# Designing a minibinder for a DUF3168 domain-containing protein

The target is a DUF3168 domain-containing protein from Alphaproteobacteria.

Target sequence: MIDASLDLQKALRARLVASTEVLGQVPAAHILDRNSRPEVFPCILIGESQSLAGAGLSRIRQELHSDLHIWAEEPGLAISKTIAGAIRAALGEGPWSLDHHHVADLYIQQVRFLRDPDGIHSHGVMTLRAHLVEVS

Starting binder: HHHHRRYFWFVYILKMSPRRFRRFLRRLLRALKRRVGRRNFMLTYMDDEDENGNPKYEVHVVVAEDMVPELRRIMRRLLQ

Structure prediction before any mutation:
Amino acid sequence: MIDASLDLQKALRARLVASTEVLGQVPAAHILDRNSRPEVFPCILIGESQSLAGAGLSRIRQELHSDLHIWAEEPGLAISKTIAGAIRAALGEGPWSLDHHHVADLYIQQVRFLRDPDGIHSHGVMTLRAHLVEVS
Amino acid sequence: HHHHRRYFWFVYILKMSPRRFRRFLRRLLRALKRRVGRRNFMLTYMDDEDENGNPKYEVHVVVAEDMVPELRRIMRRLLQ
Repeated sequence: MIDASLDLQKALRARLVASTEVLGQVPAAHILDRNSRPEVFPCILIGESQSLAGAGLSRIRQELHSDLHIWAEEPGLAISKTIAGAIRAALGEGPWSLDHHHVADLYIQQVRFLRDPDGIHSHGVMTLRAHLVEVS
Repeated sequence: HHHHRRYFWFVYILKMSPRRFRRFLRRLLRALKRRVGRRNFMLTYMDDEDENGNPKYEVHVVVAEDMVPELRRIMRRLLQ
């Protein structure tokens, strides 16, 4: 049985690397599905999803939070905000096709922009909420 | 030789005055650079406000797994 977070993570990466708007800002090689310190800039790091605890969850239905991390070299936040816009556009394109799940809903729950104290990097965090239904 | 290095992501929500936060952040950055090493962490922050308009800060520390105990010691010292 394929884990819902892995299925979603794979689909998120595929959607981002297929977006010409995203690739205009971030090379495909910098769109990574590993939870690591950023080593290339700009980049999009697809964080590991977390299941939401709550009443009513069934074995075939899951609610996940997944964070997308944007890192850029800049003194302000403009590059990270531009990348976030490209991601928002990509996530809004068409229906989702996951291998082992159906996406009942997927939306951006929150976007935050942070800076490092040395003023070298900006850091965007886009929190996605997904409602998945297992189909196999 | 290649291996996957694990990192942990810590989020701290801190309520303190702007002056106290600036001092804390400076000390944290210095301690992370000296005791954890620049290749083993990322530190970012944002200003925020609580429900009553008082200063609140969100601090993110990404740290290599083997340095998590050191981060905990640093935070314990800096936050009492």

Every structure here is computed rather than measured, so read each effect on binding as a prediction.

## Step 1

Q: True or false: L43→I would cost the starting binder, our first baseline, some of its binding.

A: False; predicted binding is retained. Position 43 lies on the binder's second strand, where leucine and isoleucine both rest against target P117. These equally sized nonpolar side chains seem to serve equally well, and the baseline stays unchanged.

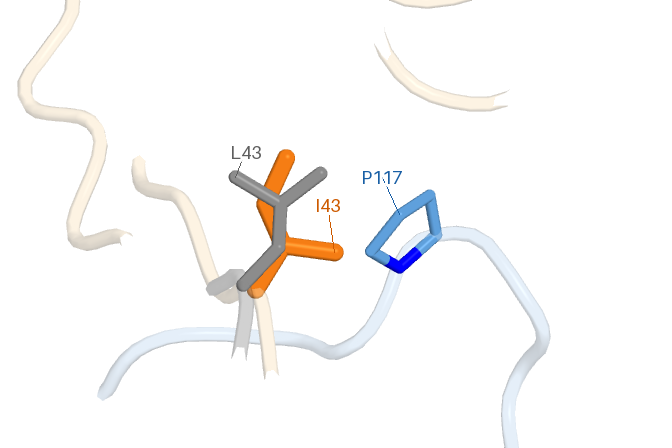
L43→I beside target P117, with the old side chain in gray, the new one in orange and the target in blue. Only one of the repeated predictions is pictured each time, with dashes for its possible hydrogen bonds; the description keeps to bonds found in a majority of the models.

## Step 2

Q: Is M46→E a gain, a loss or neutral for binding?

A: A predicted loss. On the binder's second strand, M46 lies against target R112 and L114. Glutamate keeps both contacts and adds a salt bridge to R112. Possibly that bridge cannot repay the cost of drawing a carboxylate out of water beside nonpolar L114.

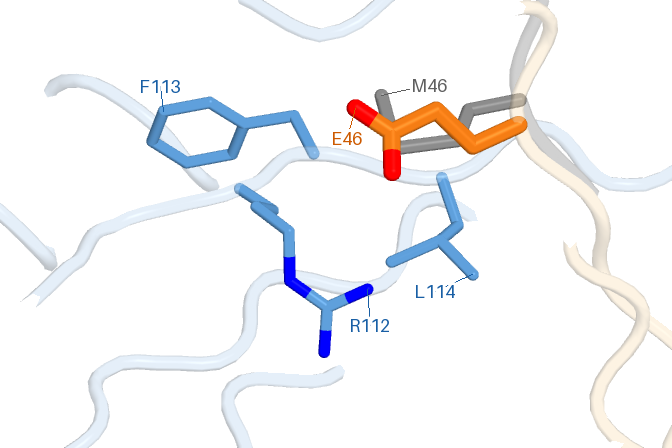
M46→E near target R112, F113 and L114.

## Step 3

Q: Quick check on L43→V: gain, loss or wash?

A: Loss, as modelled. Binder L43 sits against target P117, whereas valine only grazes R115, D116 and P117. Since the similarly branched isoleucine is tolerated, valine's shorter reach is the likely problem.

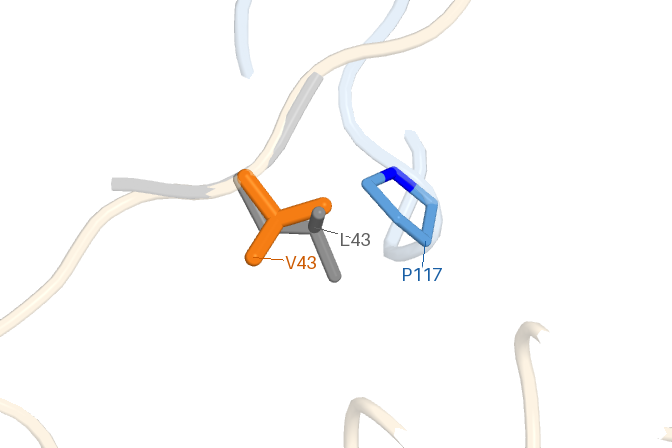
L43→V beside target P117.

## Step 4

Q: If the baseline acquires K33→H and T44→I, which way does binding move?

A: Sharply downward, in the prediction. In the baseline, K33 on the first helix forms a salt bridge with target D118. T44, on the binder's second strand, nestles among target W71, L114, R115, D116 and H123, and hydrogen-bonds to H123. The variant cannot be placed reliably on the target, so its contacts are unknown, and this pair does not separate the two swaps' effects.

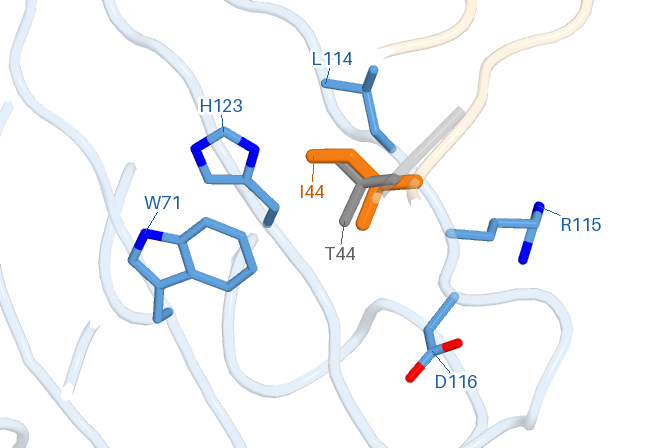
T44→I with target W71, L114, R115, D116 and H123.

## Step 5

Q: Does a variant with R39→P and T44→I hold the target more tightly?

A: Seemingly not; its predicted grip loosens. Binder loop position 39 only brushes target R37 with either residue. Isoleucine at 44 keeps most of threonine's neighbors but loses the contact with target D116 and the hydrogen bond to H123. A new salt bridge from binder R38 to target D118 does not compensate. The missing hydroxyl is a plausible cause, though proline could also strain the loop.

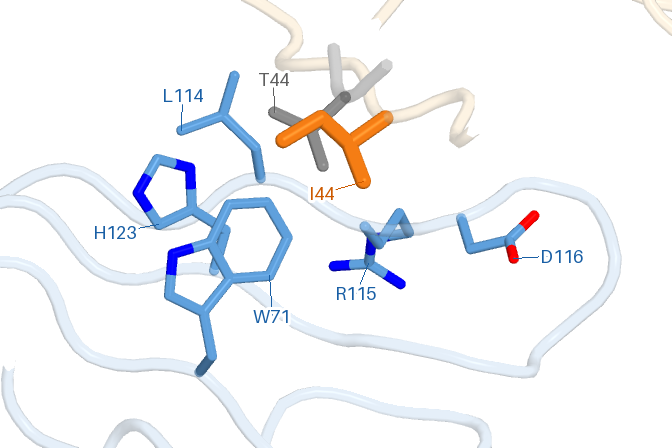
T44→I among target W71, L114, R115, D116 and H123.

## Step 6

Q: Do L25→H and Y45→Q together reduce the binder's affinity?

A: Yes, computed affinity falls steeply. On the binder's first helix, H25 still meets target P117, as leucine does. On its second strand, Q45 preserves the backbone hydrogen bond with target R115 but gives up tyrosine's packing against R115, D116 and P117. This suggests that the strand pairing benefits from a broad ring alongside it, although the more polar residue at 25 may share the blame.

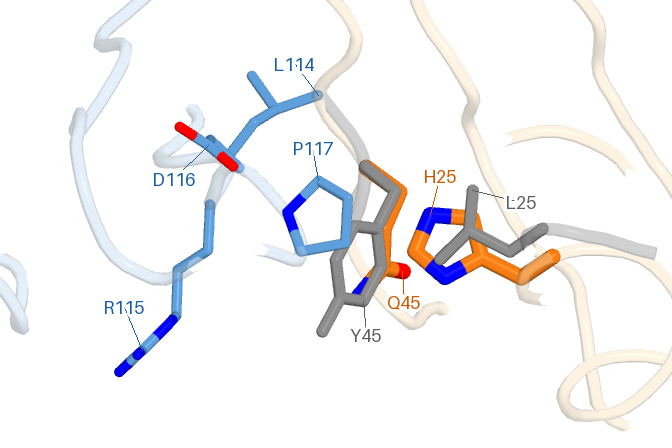
Y45→Q and L25→H near target L114, R115, D116 and P117.

## Step 7

Q: True or false: M46→R would cost the binder some of its binding.

A: False; it gains predicted binding, and R46 enters the baseline. Like methionine, arginine lies against target R112 and L114, but it also brings a positive charge close to R112. The contacts do not explain the gain. Perhaps its long stem preserves the packing while its charged tip reaches water, which the shorter glutamate would find harder.

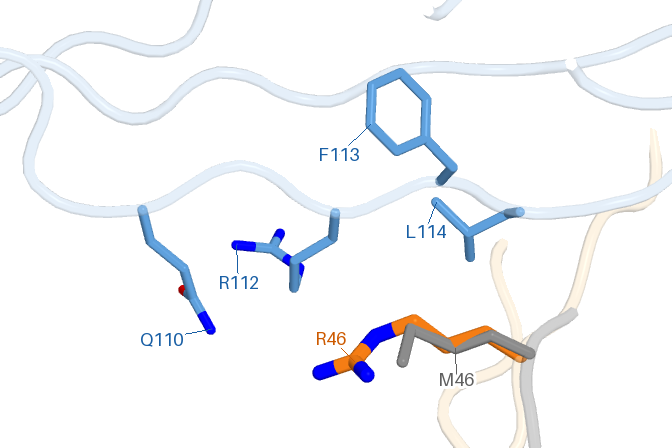
M46→R near target Q110, R112, F113 and L114.

## Step 8

Q: How would you label W9→H with R46→E: gain, loss or neutral?

A: Loss, by prediction. W9, on the binder's first strand, covers target N35, H69, W71 and H123, while histidine only skims S36, H69 and H123. Binder E46 forms a salt bridge with target R112 but leaves L114. Elsewhere, binder V62 gains contact with target S36, binder F41 loses its backbone hydrogen bond to target R37, and binder E58 stops packing against R112. Glutamate at 46 is already unfavorable in step 2, so the histidine need not be responsible.

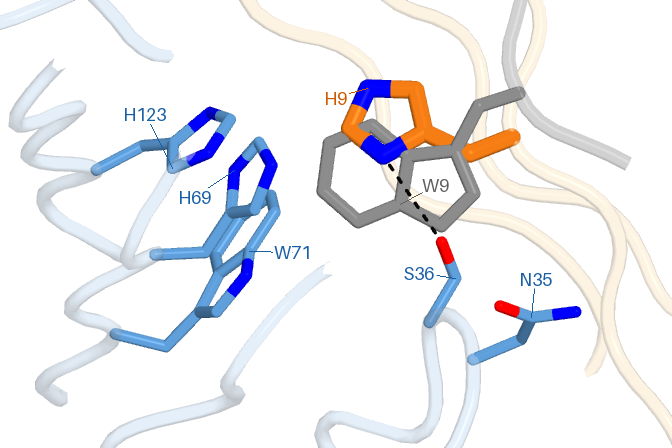
W9→H near target N35, S36, H69, W71 and H123.

## Step 9

Q: Quick check on T44→K with E58→D: gain, loss or wash?

A: A large predicted loss, with no dependable bound arrangement. In the baseline, T44 hydrogen-bonds to target H123, while E58 on the third strand contacts target L114 and forms a salt bridge with R112. Lysine may be too long and charged for threonine's niche, and aspartate may reach R112 less easily. Either or both could matter.

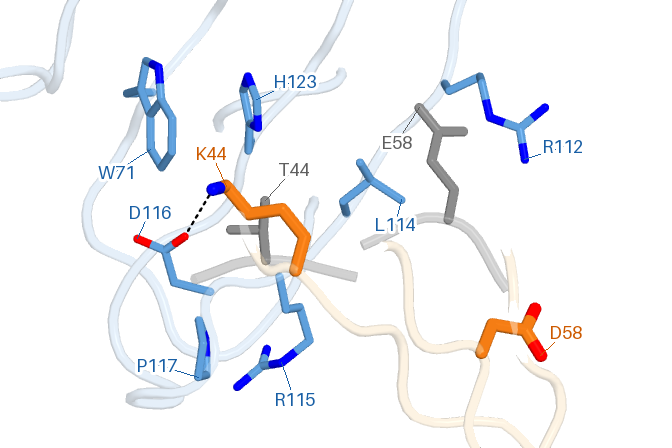
T44→K and E58→D with target residues including W71, R112, L114 and H123.

## Step 10

Q: Suppose the baseline acquires R38→K. Where does binding go?

A: Probably nowhere; the prediction stays flat. Binder loop residue R38 forms a salt bridge with target D118 in this baseline, whereas lysine merely grazes target R37. Binder R46 also picks up a contact with target F113. The bridge appears dispensable, but without a gain the swap is not kept.

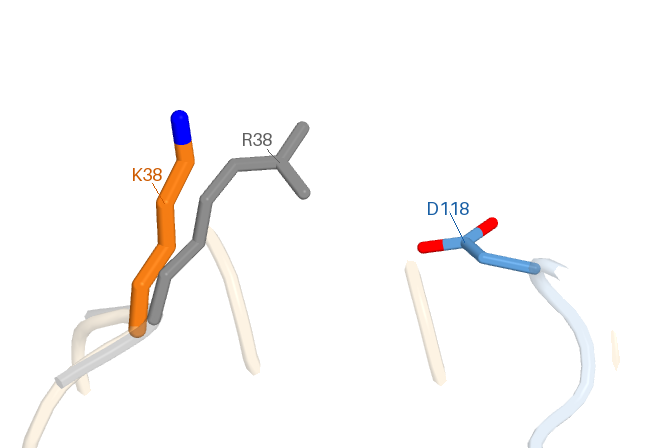
R38→K near target D118.

## Step 11

Q: Does the E58→I variant hold on more tightly?

A: Seemingly not; its modelled grip weakens. Binder E58 lies against target R112 and L114 and pairs with the charge of R112. Isoleucine retains only a faint touch on L114. This third-strand position apparently benefits from glutamate's reach and negative charge, even though an acid meeting the same arginine from position 46 fares poorly.

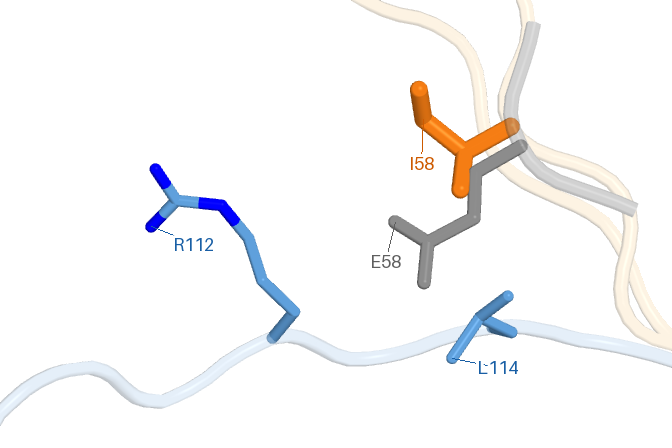
E58→I beside target R112 and L114.

## Step 12

Q: Does K33→N reduce affinity for the target?

A: No, expected affinity is about the same, and the baseline keeps K33. Asparagine gives up the helix's salt bridge to target D118 and finds no lasting partner. Binder T44 also loses contact with target L114, while the charge of binder R46 is no longer close to target R112. These shifts may offset one another, or the bridge may simply be worth little.

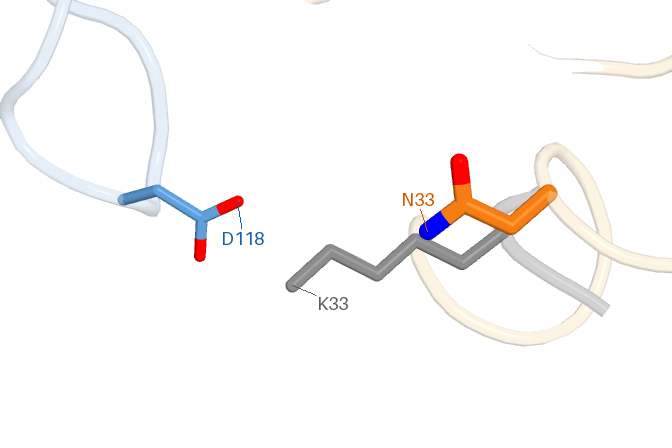
K33→N near target D118.

## Step 13

Q: True or false: M42→L would cost the binder some binding.

A: False; computed binding holds steady. M42, on the binder's second strand, touches target R37, P38, W71 and H121, and leucine keeps only P38 and W71. Binder Y7 also loses contact with target S36, and binder F41 its backbone hydrogen bond to target R37. Nonpolar cover over P38 and W71 may be all this position needs. The baseline retains methionine.

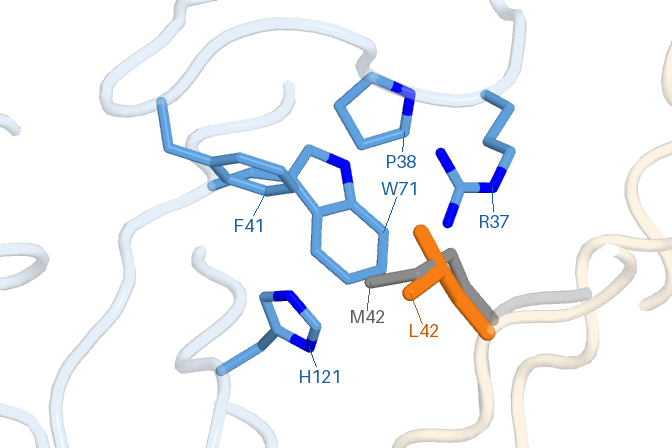
M42→L with target residues including R37, P38, W71 and H121.

## Step 14

Q: Is L29→H with Y45→F a gain, a loss or neutral?

A: A predicted gain, and both swaps join the baseline. On the binder's first helix, H29 takes over leucine's contact with target P117. Binder F45 keeps the backbone hydrogen bond to target R115, and its ring meets R115 and D116 where tyrosine meets R115 and P117. The salt bridge from binder K33 to target D118 disappears. These contacts offer no clear reason for the gain, and neither swap can take the credit alone, but tyrosine's hydroxyl looks unnecessary.

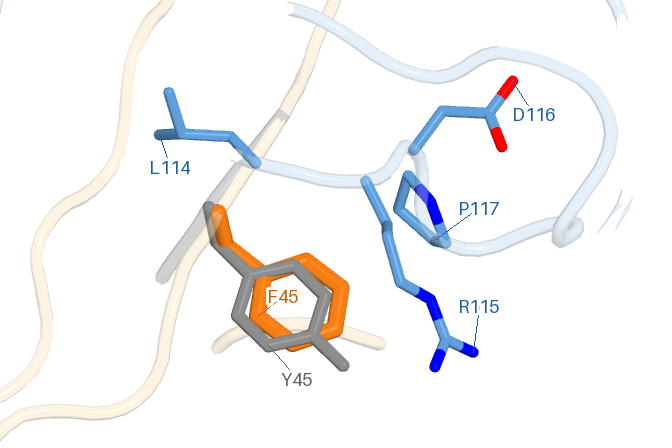
Y45→F beside target L114, R115, D116 and P117.

## Step 15

Q: Quick check on F41→Q: gain, loss or wash?

A: A wash, as modelled, so the binder keeps F41. Either residue at this second-strand position hydrogen-bonds to target R37 through its backbone, which may be why the side chain matters little. The variant adds a hydrogen bond from binder H29 to target D118 and a contact from binder F45 to target P117, without evident benefit.

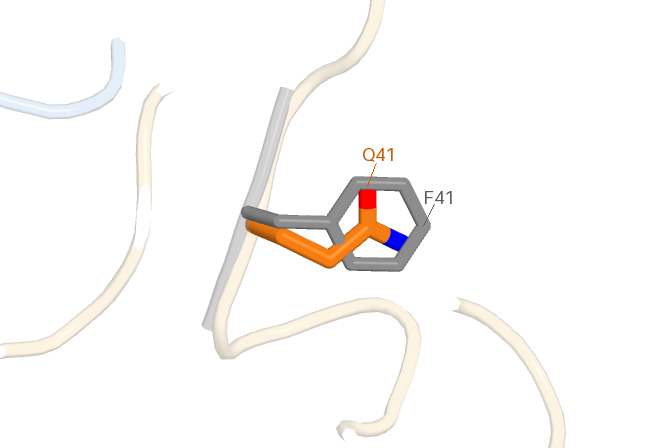
F41→Q on the binder, with no target residue close enough to be drawn.

## Step 16

Q: If the baseline takes on W9→L, which direction does binding move?

A: Upward, according to the prediction, and L9 is carried forward. Tryptophan on the binder's first strand presses against target H69, W71 and H123, while leucine hardly reaches H69. Binder Y7 loses contact with target S36, and binder R38 and F41 lose backbone hydrogen bonds to target R37. Lost contacts do not explain a gain. One possibility is that a smaller, nonpolar side chain lets the neighboring strands settle more comfortably.

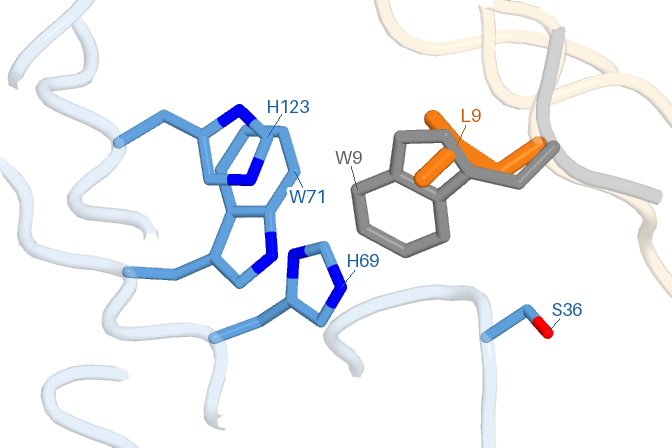
W9→L near target S36, H69, W71 and H123.

## Step 17

Q: Does the T44→R variant grip the target more tightly?

A: Seemingly not; its predicted hold is far weaker, and no trustworthy bound structure emerges. Binder T44 fits among target W71, L114, R115, D116 and H123, hydrogen-bonding to the histidine. A long, charged arginine probably cannot be accommodated there, which agrees with the result for the lysine-containing pair in step 9.

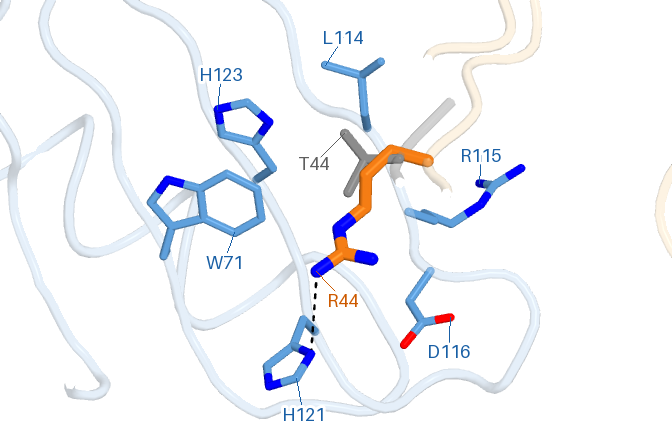
T44→R with target W71, L114, R115, D116, H121 and H123.

## Step 18

Q: Does T44→I on its own reduce the binder's affinity?

A: Yes, it greatly reduces predicted affinity. Isoleucine touches the same target residues as threonine but cannot make the hydrogen bond to H123. Nearby packing shifts: binder E58 and V62 gain contacts with target L114 and W71, respectively, while binder R46 and H60 lose theirs with target F113 and H123. With the swap now isolated, the likely lesson is that this site needs threonine's hydroxyl, its small size or both.

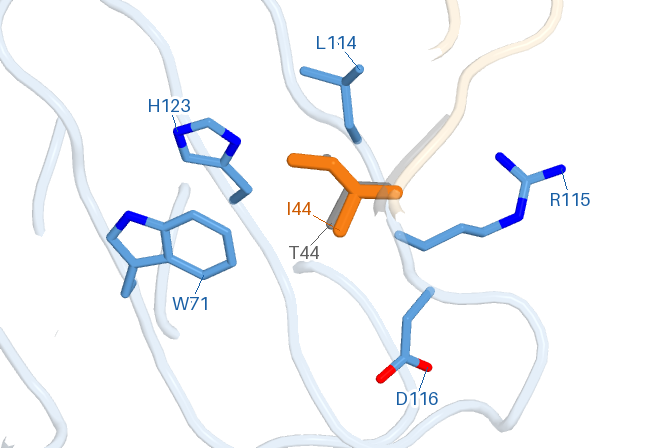
T44→I against target W71, L114, R115, D116 and H123.

## Step 19

Q: True or false: T44→I with E58→W would cost the binder some binding.

A: True; much of the predicted binding is lost, and the variant's placement on the target is uncertain. The swaps remove the hydroxyl that bonds to target H123 and the charge that pairs with target R112. T44→I is very costly alone, so tryptophan's share is unknown.

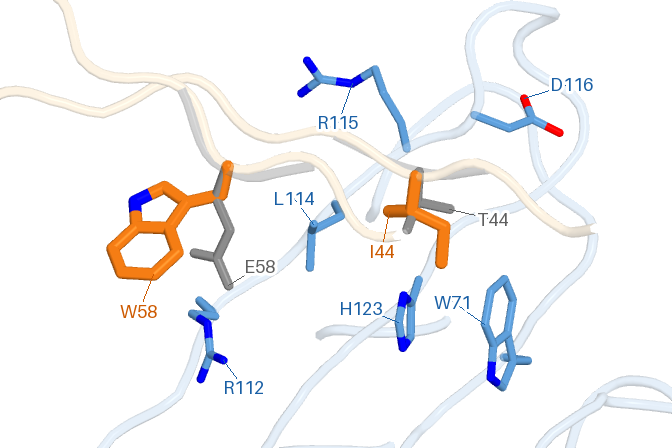
T44→I and E58→W laid onto the baseline's pose, with target residues including W71, R112, L114 and H123.

## What this target wants from a binder

The best design carries W9→L, L29→H, Y45→F and M46→R. It is predicted to bind far better than the starting binder, and its interface is modelled with confidence.

Final binder: HHHHRRYFLFVYILKMSPRRFRRFLRRLHRALKRRVGRRNFMLTFRDDEDENGNPKYEVHVVVAEDMVPELRRIMRRLLQ

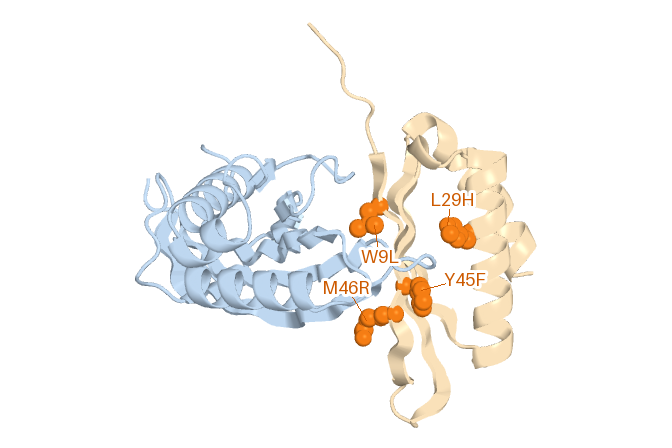
The whole final complex, with the target in pale blue, the binder in pale orange and side chains that differ from the start as orange spheres.

The predictions favor an interface built around the binder's second strand. Its most demanding position is 44, where a small, polar threonine sits beside target W71 and L114 and hydrogen-bonds to H123. Binder position 45 pairs its backbone with target R115 and appears to suit an aromatic ring, with phenylalanine favored in combination with H29. Methionine or leucine at 42 covers target P38 and W71. Leucine or isoleucine at 43 meets target P117, as do binder helix residues L25 and H29.

Near target R112, the predictions favor arginine at binder position 46 and glutamate at 58, an arrangement that simple charge matching would miss. At binder position 9 they prefer leucine to tryptophan, despite its lighter contact. Binder positions 33, 38 and 41 tolerate the single swaps tried, and salt bridges to target D118 seem optional.

The predictions argue against isoleucine or a long, charged residue at 44, valine at 43, glutamate at 46, isoleucine at 58, and glutamine at 45 combined with histidine at 25.